# Refining a nanobody against the toxin YafO

A phenylalanine on a loop of YafO, a toxin from Pseudomonadota, lies at the heart of the site explored here. Beside it are two prolines, a nonpolar patch and a basic corner formed by an arginine and a lysine. All structures and outcomes below were computed, and none was measured.

Target sequence: MALIVEINPDTRAAFLDPTFKKFPGLEQQLIEEFIYCKEHNATTDTFGSDAVFTFPPYAVDAQLARIHIKLPDEQPWPPRTPDRQKKSNTYLVYAQHLWNPDRYSILAVVTPAHDLMSAANTQLISHFSACAEDFHNR

Starting nanobody: QVQLQESGGGLVQPGGSLRLSCIASGRTLSLIGMGWFRQVPGKERTFVSGIFLGDDSAYYVNSVKGRFTISRDRAKNTVYLQMNSLKPEDTAVYYCAAEEDIGEFEYWGQGTQVTVSS

The predicted pose of the binder on its target:
Amino acid sequence: MALIVEINPDTRAAFLDPTFKKFPGLEQQLIEEFIYCKEHNATTDTFGSDAVFTFPPYAVDAQLARIHIKLPDEQPWPPRTPDRQKKSNTYLVYAQHLWNPDRYSILAVVTPAHDLMSAANTQLISHFSACAEDFHNR
Amino acid sequence: QVQLQESGGGLVQPGGSLRLSCIASGRTLSLIGMGWFRQVPGKERTFVSGIFLGDDSAYYVNSVKGRFTISRDRAKNTVYLQMNSLKPEDTAVYYCAAEEDIGEFEYWGQGTQVTVSS
């Protein structure tokens, strides 16, 4: 079955386009790499550790997840780096569709990644969760 | 390398209170979150409460909201769970856990038993 990956229409302008403007061609590269990783259950030298949120409960319910990625101005991971060690300062935030496991919505590129953990980022997690809920309903 | 040590469990009557403590030691500056999970025999560990260490934002599973309060003492690297109005359903082994990365609770304590019995 072919995977269907969108750039989330509600988060695109604020949380993705600034990165895509900085790195021309990156939007298509991210989508292709995301599909490859999901189809093969694999990491690459630029797409690393992938985990679902474990709290807060509303982010879990929204199916939020994140992948550590390398942006074009960063060094890829060395060959044979174990998957769980492929960590970076950049999260790709996404949601898997609640009812159709072949559908995904890419929500954000967040760098530095720990910005999701600051006081301002509890609002971001809530916002991404709400946009994921809208994705689930379409 | 982070080590977690829980304390404060015990036997209490319904309606009673307990305060759990979790002391973190080692390379604790890398931690972004800490929390409490609980486990009833034969079932998986489930989330009870968590705190983001950057801003102390606290979160709770619905069944404990209003009864439990998570907090921390930054100077002592200690997280607390104040458990009030305890119910028999709260009986479990309570584990402290810590994460350095979203979604990856890598560090766990040994657990402390909480028993609420009439």

Numbering runs sequentially along each chain, without an antibody scheme, and changes always refer to the binder.

In the starting model, the binder's Phe47, Phe52, Tyr59 and Phe105 surrounded that phenylalanine, the target's Phe55. In the binder's CDR3 loop, Asp101 and Glu104 formed salt bridges with the target's Arg66 and Lys87, while Ile102 lay against the target's Phe53, Tyr91, Leu116 and Met117. Each design was built on the running best and compared with it.

## 1. F52W+I102L

Under F52W+I102L, predicted affinity fell sharply. The binder's Phe52, in CDR2, had rested on the target's Phe55, Pro56 and Ile125, and Ile102 had occupied the neighbouring nonpolar patch. Both replacements were conservative, one enlarging a ring and the other moving a branch point. Yet the variant could not be placed reliably, so there were no new contacts to explain the loss. The starting nanobody remained the running best.

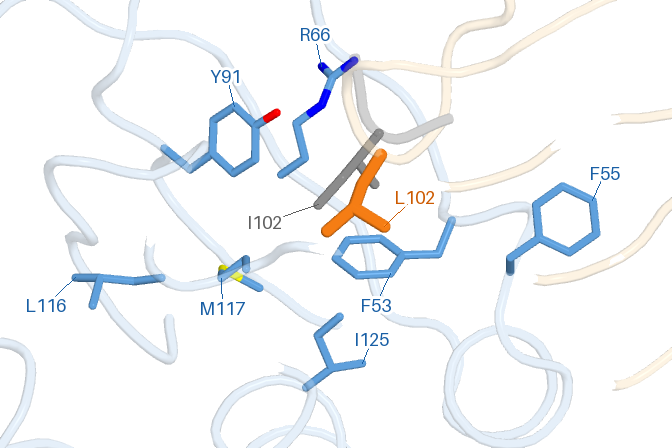
I102L near the target's Phe53, Tyr91, Leu116 and Met117, with the old side chain gray, the new one orange and target residues blue. The close-ups each come from a single predicted structure, whose polar contacts are dashed; some don't hold up in repeat predictions, and the text doesn't count them.

## 2. I51N+D101I+G103R

Checked in silico, I51N+D101I+G103R looked like a major downgrade, with no trustworthy binding mode. The binder's Ile51 and Gly103 had only grazed the target, but Asp101 had paired with the target's Arg66 and Lys87 and hydrogen-bonded to His68 and Tyr91. Isoleucine can do neither, and the new arginine brought positive charge toward an already basic corner. Electrostatics was a plausible cause, though no change was tested alone. All three were dropped.

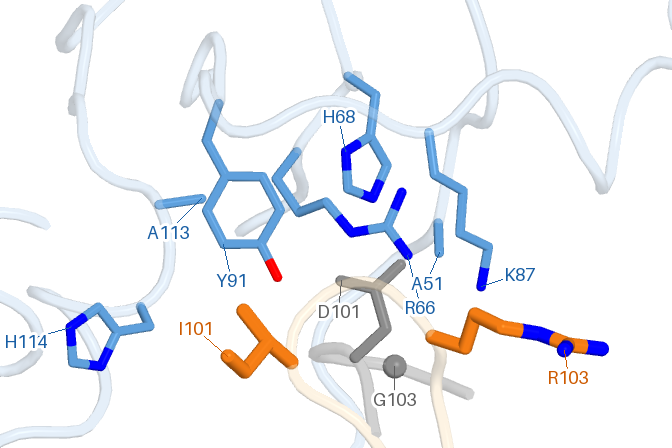
D101I and G103R, laid onto the earlier pose, near the target's Ala51, Arg66, His68, Lys87 and Tyr91.

## 3. F52W+E99M+E104P

For F52W+E99M+E104P, the predicted outcome was a gain of affinity. The binder's Trp52 kept only the target's Phe55 among its predecessor's partners, and Met99, like the glutamate before it, merely brushed the target's Thr54 and Phe55. Pro104 gave up a hydrogen bond to the target's Ser49 and the salt bridges to Arg66 and Lys87. Elsewhere, the binder's Ile102 left the target's Leu116, while the backbone of Gly103 gained a hydrogen bond to the target's Thr54.

These contacts did not readily explain a gain. Proline restricts the backbone and may have settled CDR3 into a useful shape, but the credit belonged to the set. This became the running best.

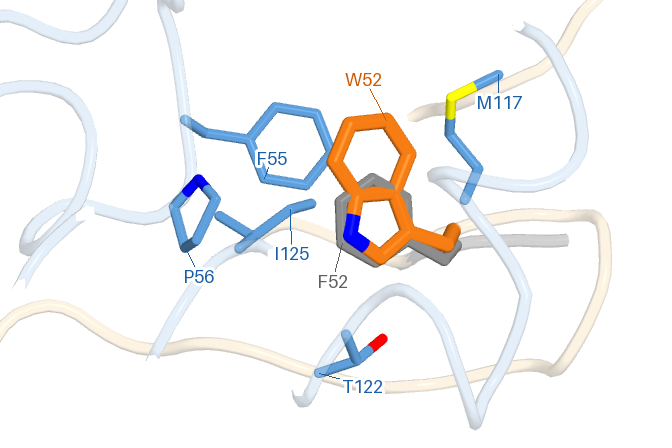
F52W beside the target's Phe55, Pro56 and Ile125.

## 4. D55Y+E100Q+I102Y

With D55Y+E100Q+I102Y, modelled affinity dropped steeply, and the complex had no dependable structure. The binder's Asp55 had lain against the target's Ala119, and Glu100 had skimmed the target's His114. The changes removed two negative charges and put a long, polar-tipped ring where the compact Ile102 had met the target's Phe53, Arg66, Tyr91 and Met117. Either bulk or charge could have been responsible. The running best stayed at design 3.

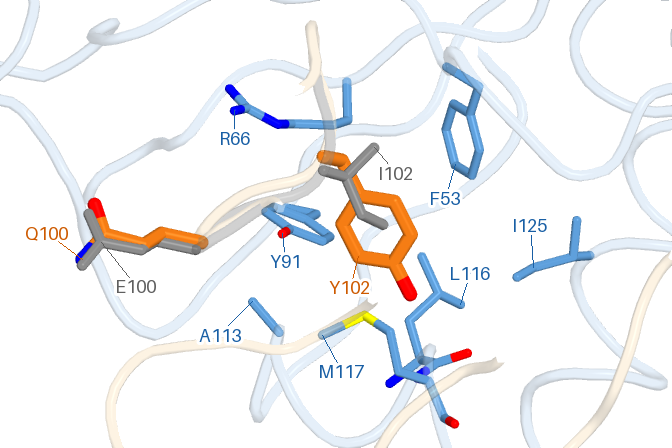
I102Y and E100Q, laid onto the earlier pose, near the target's Phe53, Arg66, Tyr91 and Met117.

## 5. W52F+I102L+G103A

A computational check of W52F+I102L+G103A pointed to a large downgrade, although the binder still docked. Its restored Phe52 touched the target's Phe55, Pro56, Thr122 and Ile125, and Leu102 sat in the nonpolar patch. However, Ala103 traded glycine's hydrogen bond to the target's Thr54 for contact with Phe53 and a backbone bond to Arg66. The binder's Asp101 also lost its salt bridge to the target's Lys87.

Glycine can adopt backbone angles that alanine disfavors, so the added methyl group may have shifted the loop. Broader packing at binder position 52 did not rescue the design, and it was discarded.

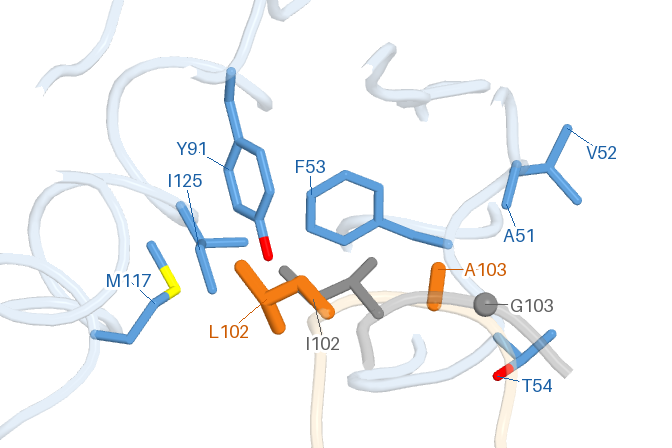
I102L and G103A near the target's Phe53, Thr54, Tyr91 and Met117.

## 6. M99Y+D101L+F105M

The prediction for M99Y+D101L+F105M was a severe loss of affinity, without a credible pose. The binder's Met99 had been a marginal contact, whereas Phe105 had pressed on the target's Thr54 and Phe55. As in design 2, a hydrocarbon replaced the binder's Asp101, taking away a charged partner from the target's Arg66 and Lys87. The repetition suggested that this carboxylate mattered, without proving it. Design 3 was kept.

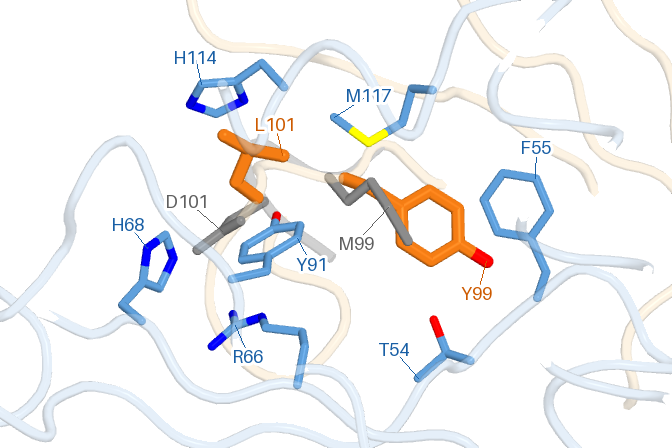
D101L and M99Y, laid onto the earlier pose, near the target's Phe55, Arg66, His68 and Tyr91.

## 7. D55F+E100P+F105A

Under D55F+E100P+F105A, computed affinity went far down, and the binder's position became uncertain. An aromatic ring again replaced its Asp55 beside the target's Ala119, and proline constrained the backbone just before the binder's Asp101. Cutting the binder's Phe105 to alanine removed most of a side chain that had covered the target's Thr54 and Phe55. Any of these could have hurt, and none was retained.

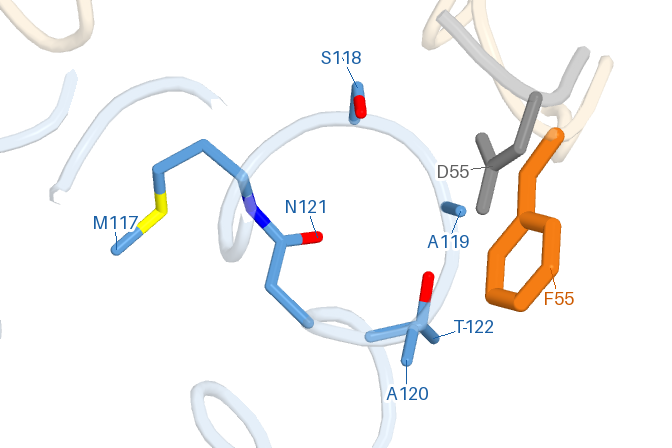
D55F near the target's Ser118, Ala119, Ala120 and Thr122.

## 8. I32L+G33A+I102L

In silico, I32L+G33A+I102L looked like an upgrade. In the binder's CDR1, Leu32 kept contact with the target's Met117, and Ala33 reached the target's Phe55, where glycine had made no lasting contact. Leu102 held on to the target's Phe53 and Tyr91, exchanged Met117 for Leu116, and added a backbone hydrogen bond to Tyr91. The binder's Trp52 and Tyr59 picked up the target's Pro56 and Pro57, respectively, and Gly103 gained a main-chain-to-main-chain bond with the target's Thr54.

The alanine may have filled a small gap beside the central ring. Because I102L had also appeared in two losing designs, its value could not be judged apart from its companions. All three changes entered the running best.

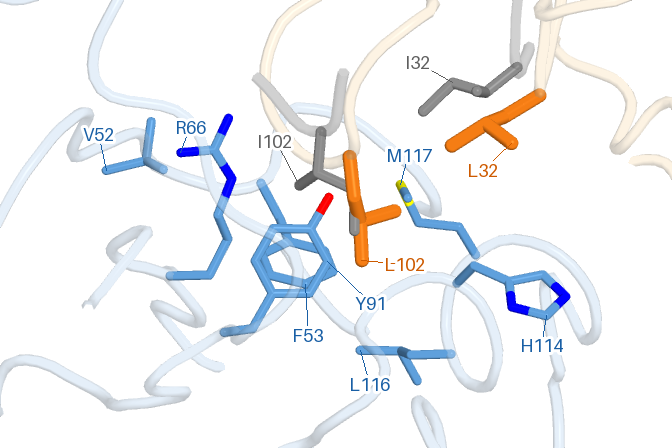
I102L and I32L near the target's Phe53, Tyr91, Leu116 and Met117.

## 9. S57L+L102F+F105L

For S57L+L102F+F105L, the predicted result was a heavy loss of affinity, and no convincing complex emerged. The binder's Ser57 had scarcely reached the target's Thr122, and Leu105 offered less surface to the target's Thr54 and Phe55 than phenylalanine had. At binder position 102, a rigid ring may have fitted poorly among the target's Phe53, Tyr91 and Leu116, echoing design 4. Design 8 stayed ahead.

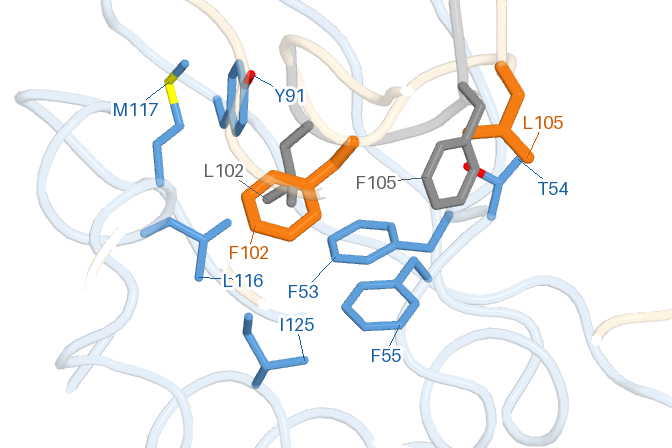
L102F and F105L near the target's Phe53, Thr54, Phe55 and Tyr91.

## 10. L32K+G50P+I51V

With L32K+G50P+I51V, expected affinity plunged, leaving no reliable pose to inspect. Lysine put a charge where the binder's Leu32 had lain against the target's nonpolar Met117. The binder's Gly50 and Ile51 had only skirted the target's Phe55, but they belong to the strand leading into CDR2. Proline lacks the backbone NH used in strand pairing and may have disturbed the nanobody itself. The set was rejected.

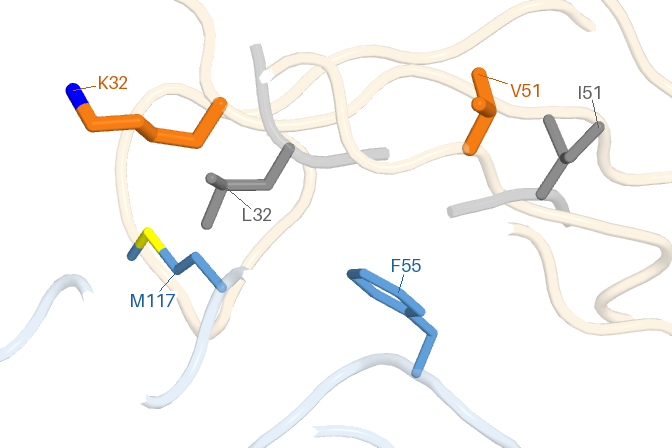
L32K and I51V near the target's Phe55 and Met117.

## 11. L32M+F105M

Checked by computation, L32M+F105M appeared to be an upgrade. The binder's residue 32 moved from the target's Met117 to Ser118 and Ala119. Met105 preserved packing on the target's Phe55 and made a backbone hydrogen bond to Thr54. The binder's Trp52 gained the target's Ala119, and Leu102 gained the target's Ile125 while losing Leu116. Both Asp101 and the Leu102 backbone lost their hydrogen bonds to the target's Tyr91.

Flexible, unbranched methionines may have let the loops settle more comfortably. F105M had been part of design 6, which showed how a losing combination could contain a usable change. This pair became part of the running best.

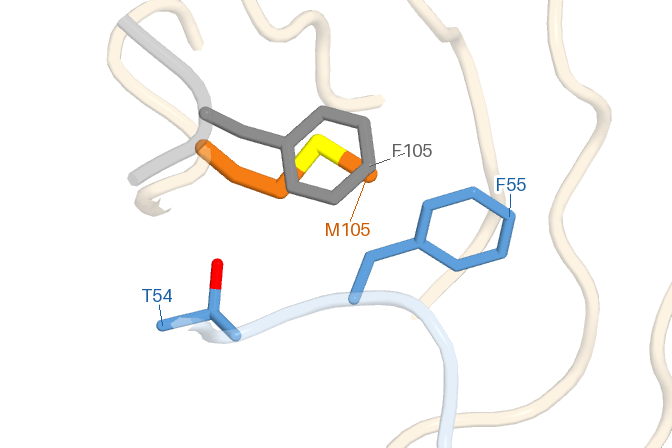
F105M beside the target's Thr54 and Phe55.

## 12. M32L+L53W+M105F

The forecast for M32L+L53W+M105F was a large loss of affinity. The binder's Leu32 only grazed the target's Met117, leaving Ser118 and Ala119, and Phe105 kept the target's Phe55 but lost the backbone bond to Thr54. The binder's Trp53 found no steady partner, where leucine had lightly touched the target's Ala119.

Hydrogen bonds to the target's Tyr91 returned, and the binder's Asp55 formed one with the target's Thr122, evidently without compensating. This was design 8 plus L53W, so the loss could reflect the reversions, the tryptophan or both. Design 11 remained the running best.

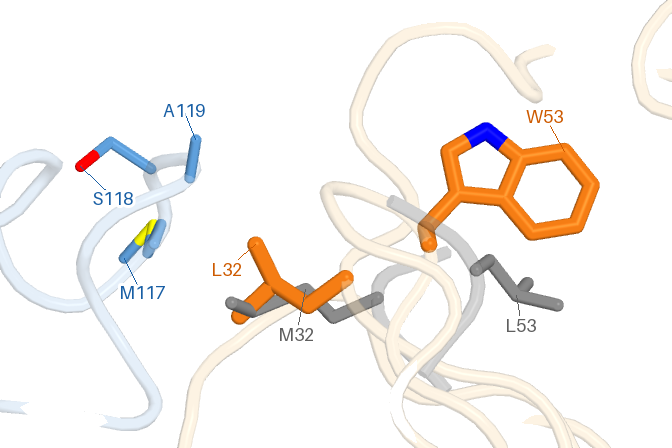
M32L and L53W near the target's Met117, Ser118 and Ala119.

## 13. G54F+Y59M+L102Y

Under G54F+Y59M+L102Y, predicted affinity declined greatly, despite a well-populated interface. The binder's Phe54 lay on the target's Ser118, Ala119 and Thr122, where glycine had made only glancing contact. Met59 kept tyrosine's partners, the target's Phe55 through Tyr58. Tyr102 stayed in the nonpolar patch and hydrogen-bonded to the backbone of the target's Leu116.

Meanwhile, the binder's Met32 lost the target's Ser118 and Ala119 and fell back on Met117, and Trp52 also lost the target's Ala119. The new phenylalanine may have displaced them, though the contacts did not clearly account for so large a drop. No change was carried forward.

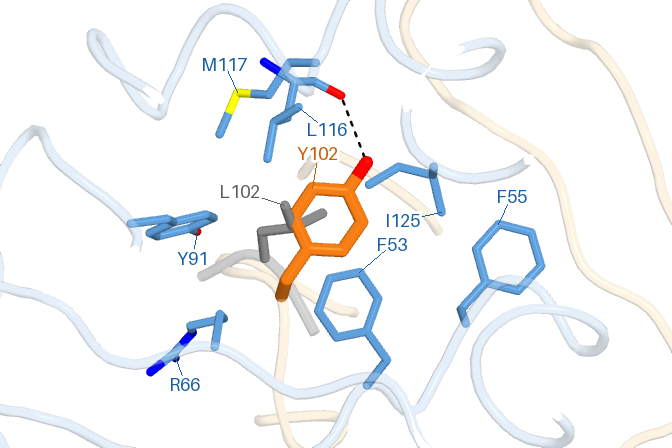
L102Y among the target's Phe53, Tyr91, Leu116 and Ile125.

## 14. G103Y+P104F+E106D

Modelled in silico, G103Y+P104F+E106D looked like a serious downgrade and could not be docked with confidence. The binder's Gly103 had hydrogen-bonded to the target's Thr54, and Pro104 had rested on the target's Ala51. Two large rings probably crowded this close approach. Aspartate kept the charge of the binder's Glu106 but shortened its reach toward its salt-bridge partner, the target's Lys87. The running best was unchanged.

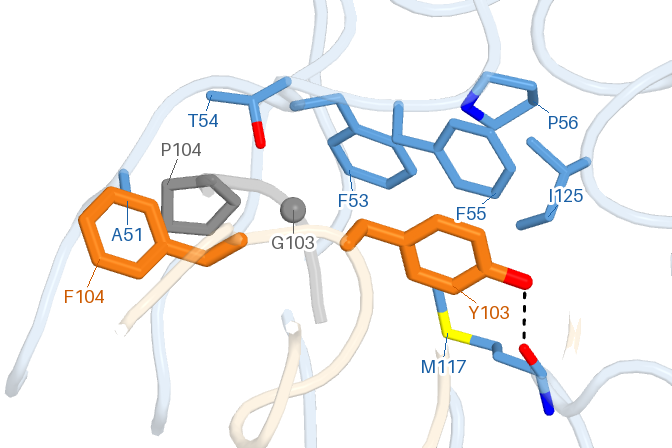
G103Y and P104F near the target's Ala51, Phe53, Thr54 and Phe55.

## 15. G50E+G54D

For G50E+G54D, the computed outcome was a steep loss of affinity, with no well-defined pose. The binder's Gly50 had lain just within reach of the target's Phe55, and Gly54 near the target's Ala119 and Ala120. Neither spot offered an obvious positive partner for an acid. Since proline at binder position 50 and phenylalanine at 54 had also accompanied losses, a need for glycine's small size or flexibility was plausible. Both changes were dropped.

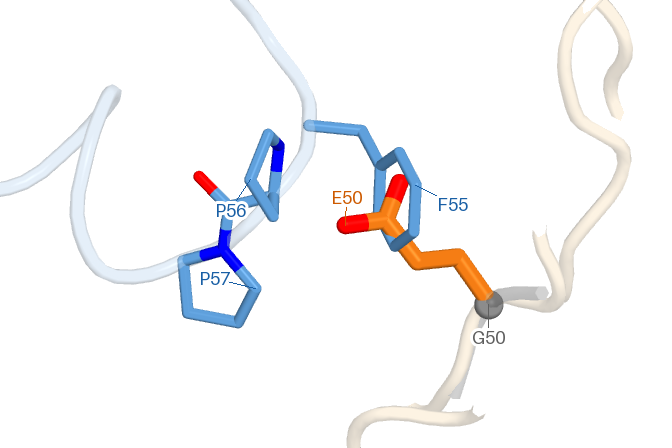
G50E, laid onto the earlier pose, near the target's Phe55, Pro56 and Pro57.

## The final design

Design 11 was the overall best, carrying I32M+G33A+F52W+E99M+I102L+E104P+F105M. Its interface was modelled with confidence, and it was predicted to bind far better than the starting nanobody.

Final sequence: QVQLQESGGGLVQPGGSLRLSCIASGRTLSLMAMGWFRQVPGKERTFVSGIWLGDDSAYYVNSVKGRFTISRDRAKNTVYLQMNSLKPEDTAVYYCAAMEDLGPMEYWGQGTQVTVSS

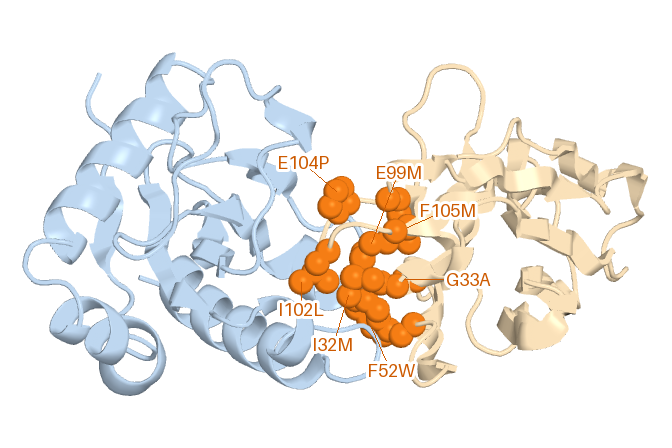
The final complex, with the target pale blue, the binder pale orange and side chains that differ from the start as orange spheres.

## What YafO wants from a binder

The predictions favored a nonpolar enclosure for the target's Phe55. The binder's aromatic Phe47, Trp52 and Tyr59 covered that ring and the adjacent prolines, completed by a small Ala33 and flexible Met99 and Met105. The binder's Met32 extended the contact to the target's Ser118 and Ala119.

In CDR3, they favored acids at binder positions 101 and 106, with Asp101 facing the target's Arg66, His68 and Lys87, and Glu106 reaching Lys87. Binder position 102 suited a medium aliphatic side chain against the target's Phe53, Tyr91, Met117 and Ile125. Gly103, followed by Pro104, let the binder's backbone bond to the target's Thr54.

The predictions disfavored designs that replaced the binder's Asp101 with a hydrocarbon, put a ring at 55 or 102, or substituted the glycines at 50, 54 or 103. These changes always came with others, so each remained a caution rather than a rule. Extra contacts alone did not ensure better predicted binding.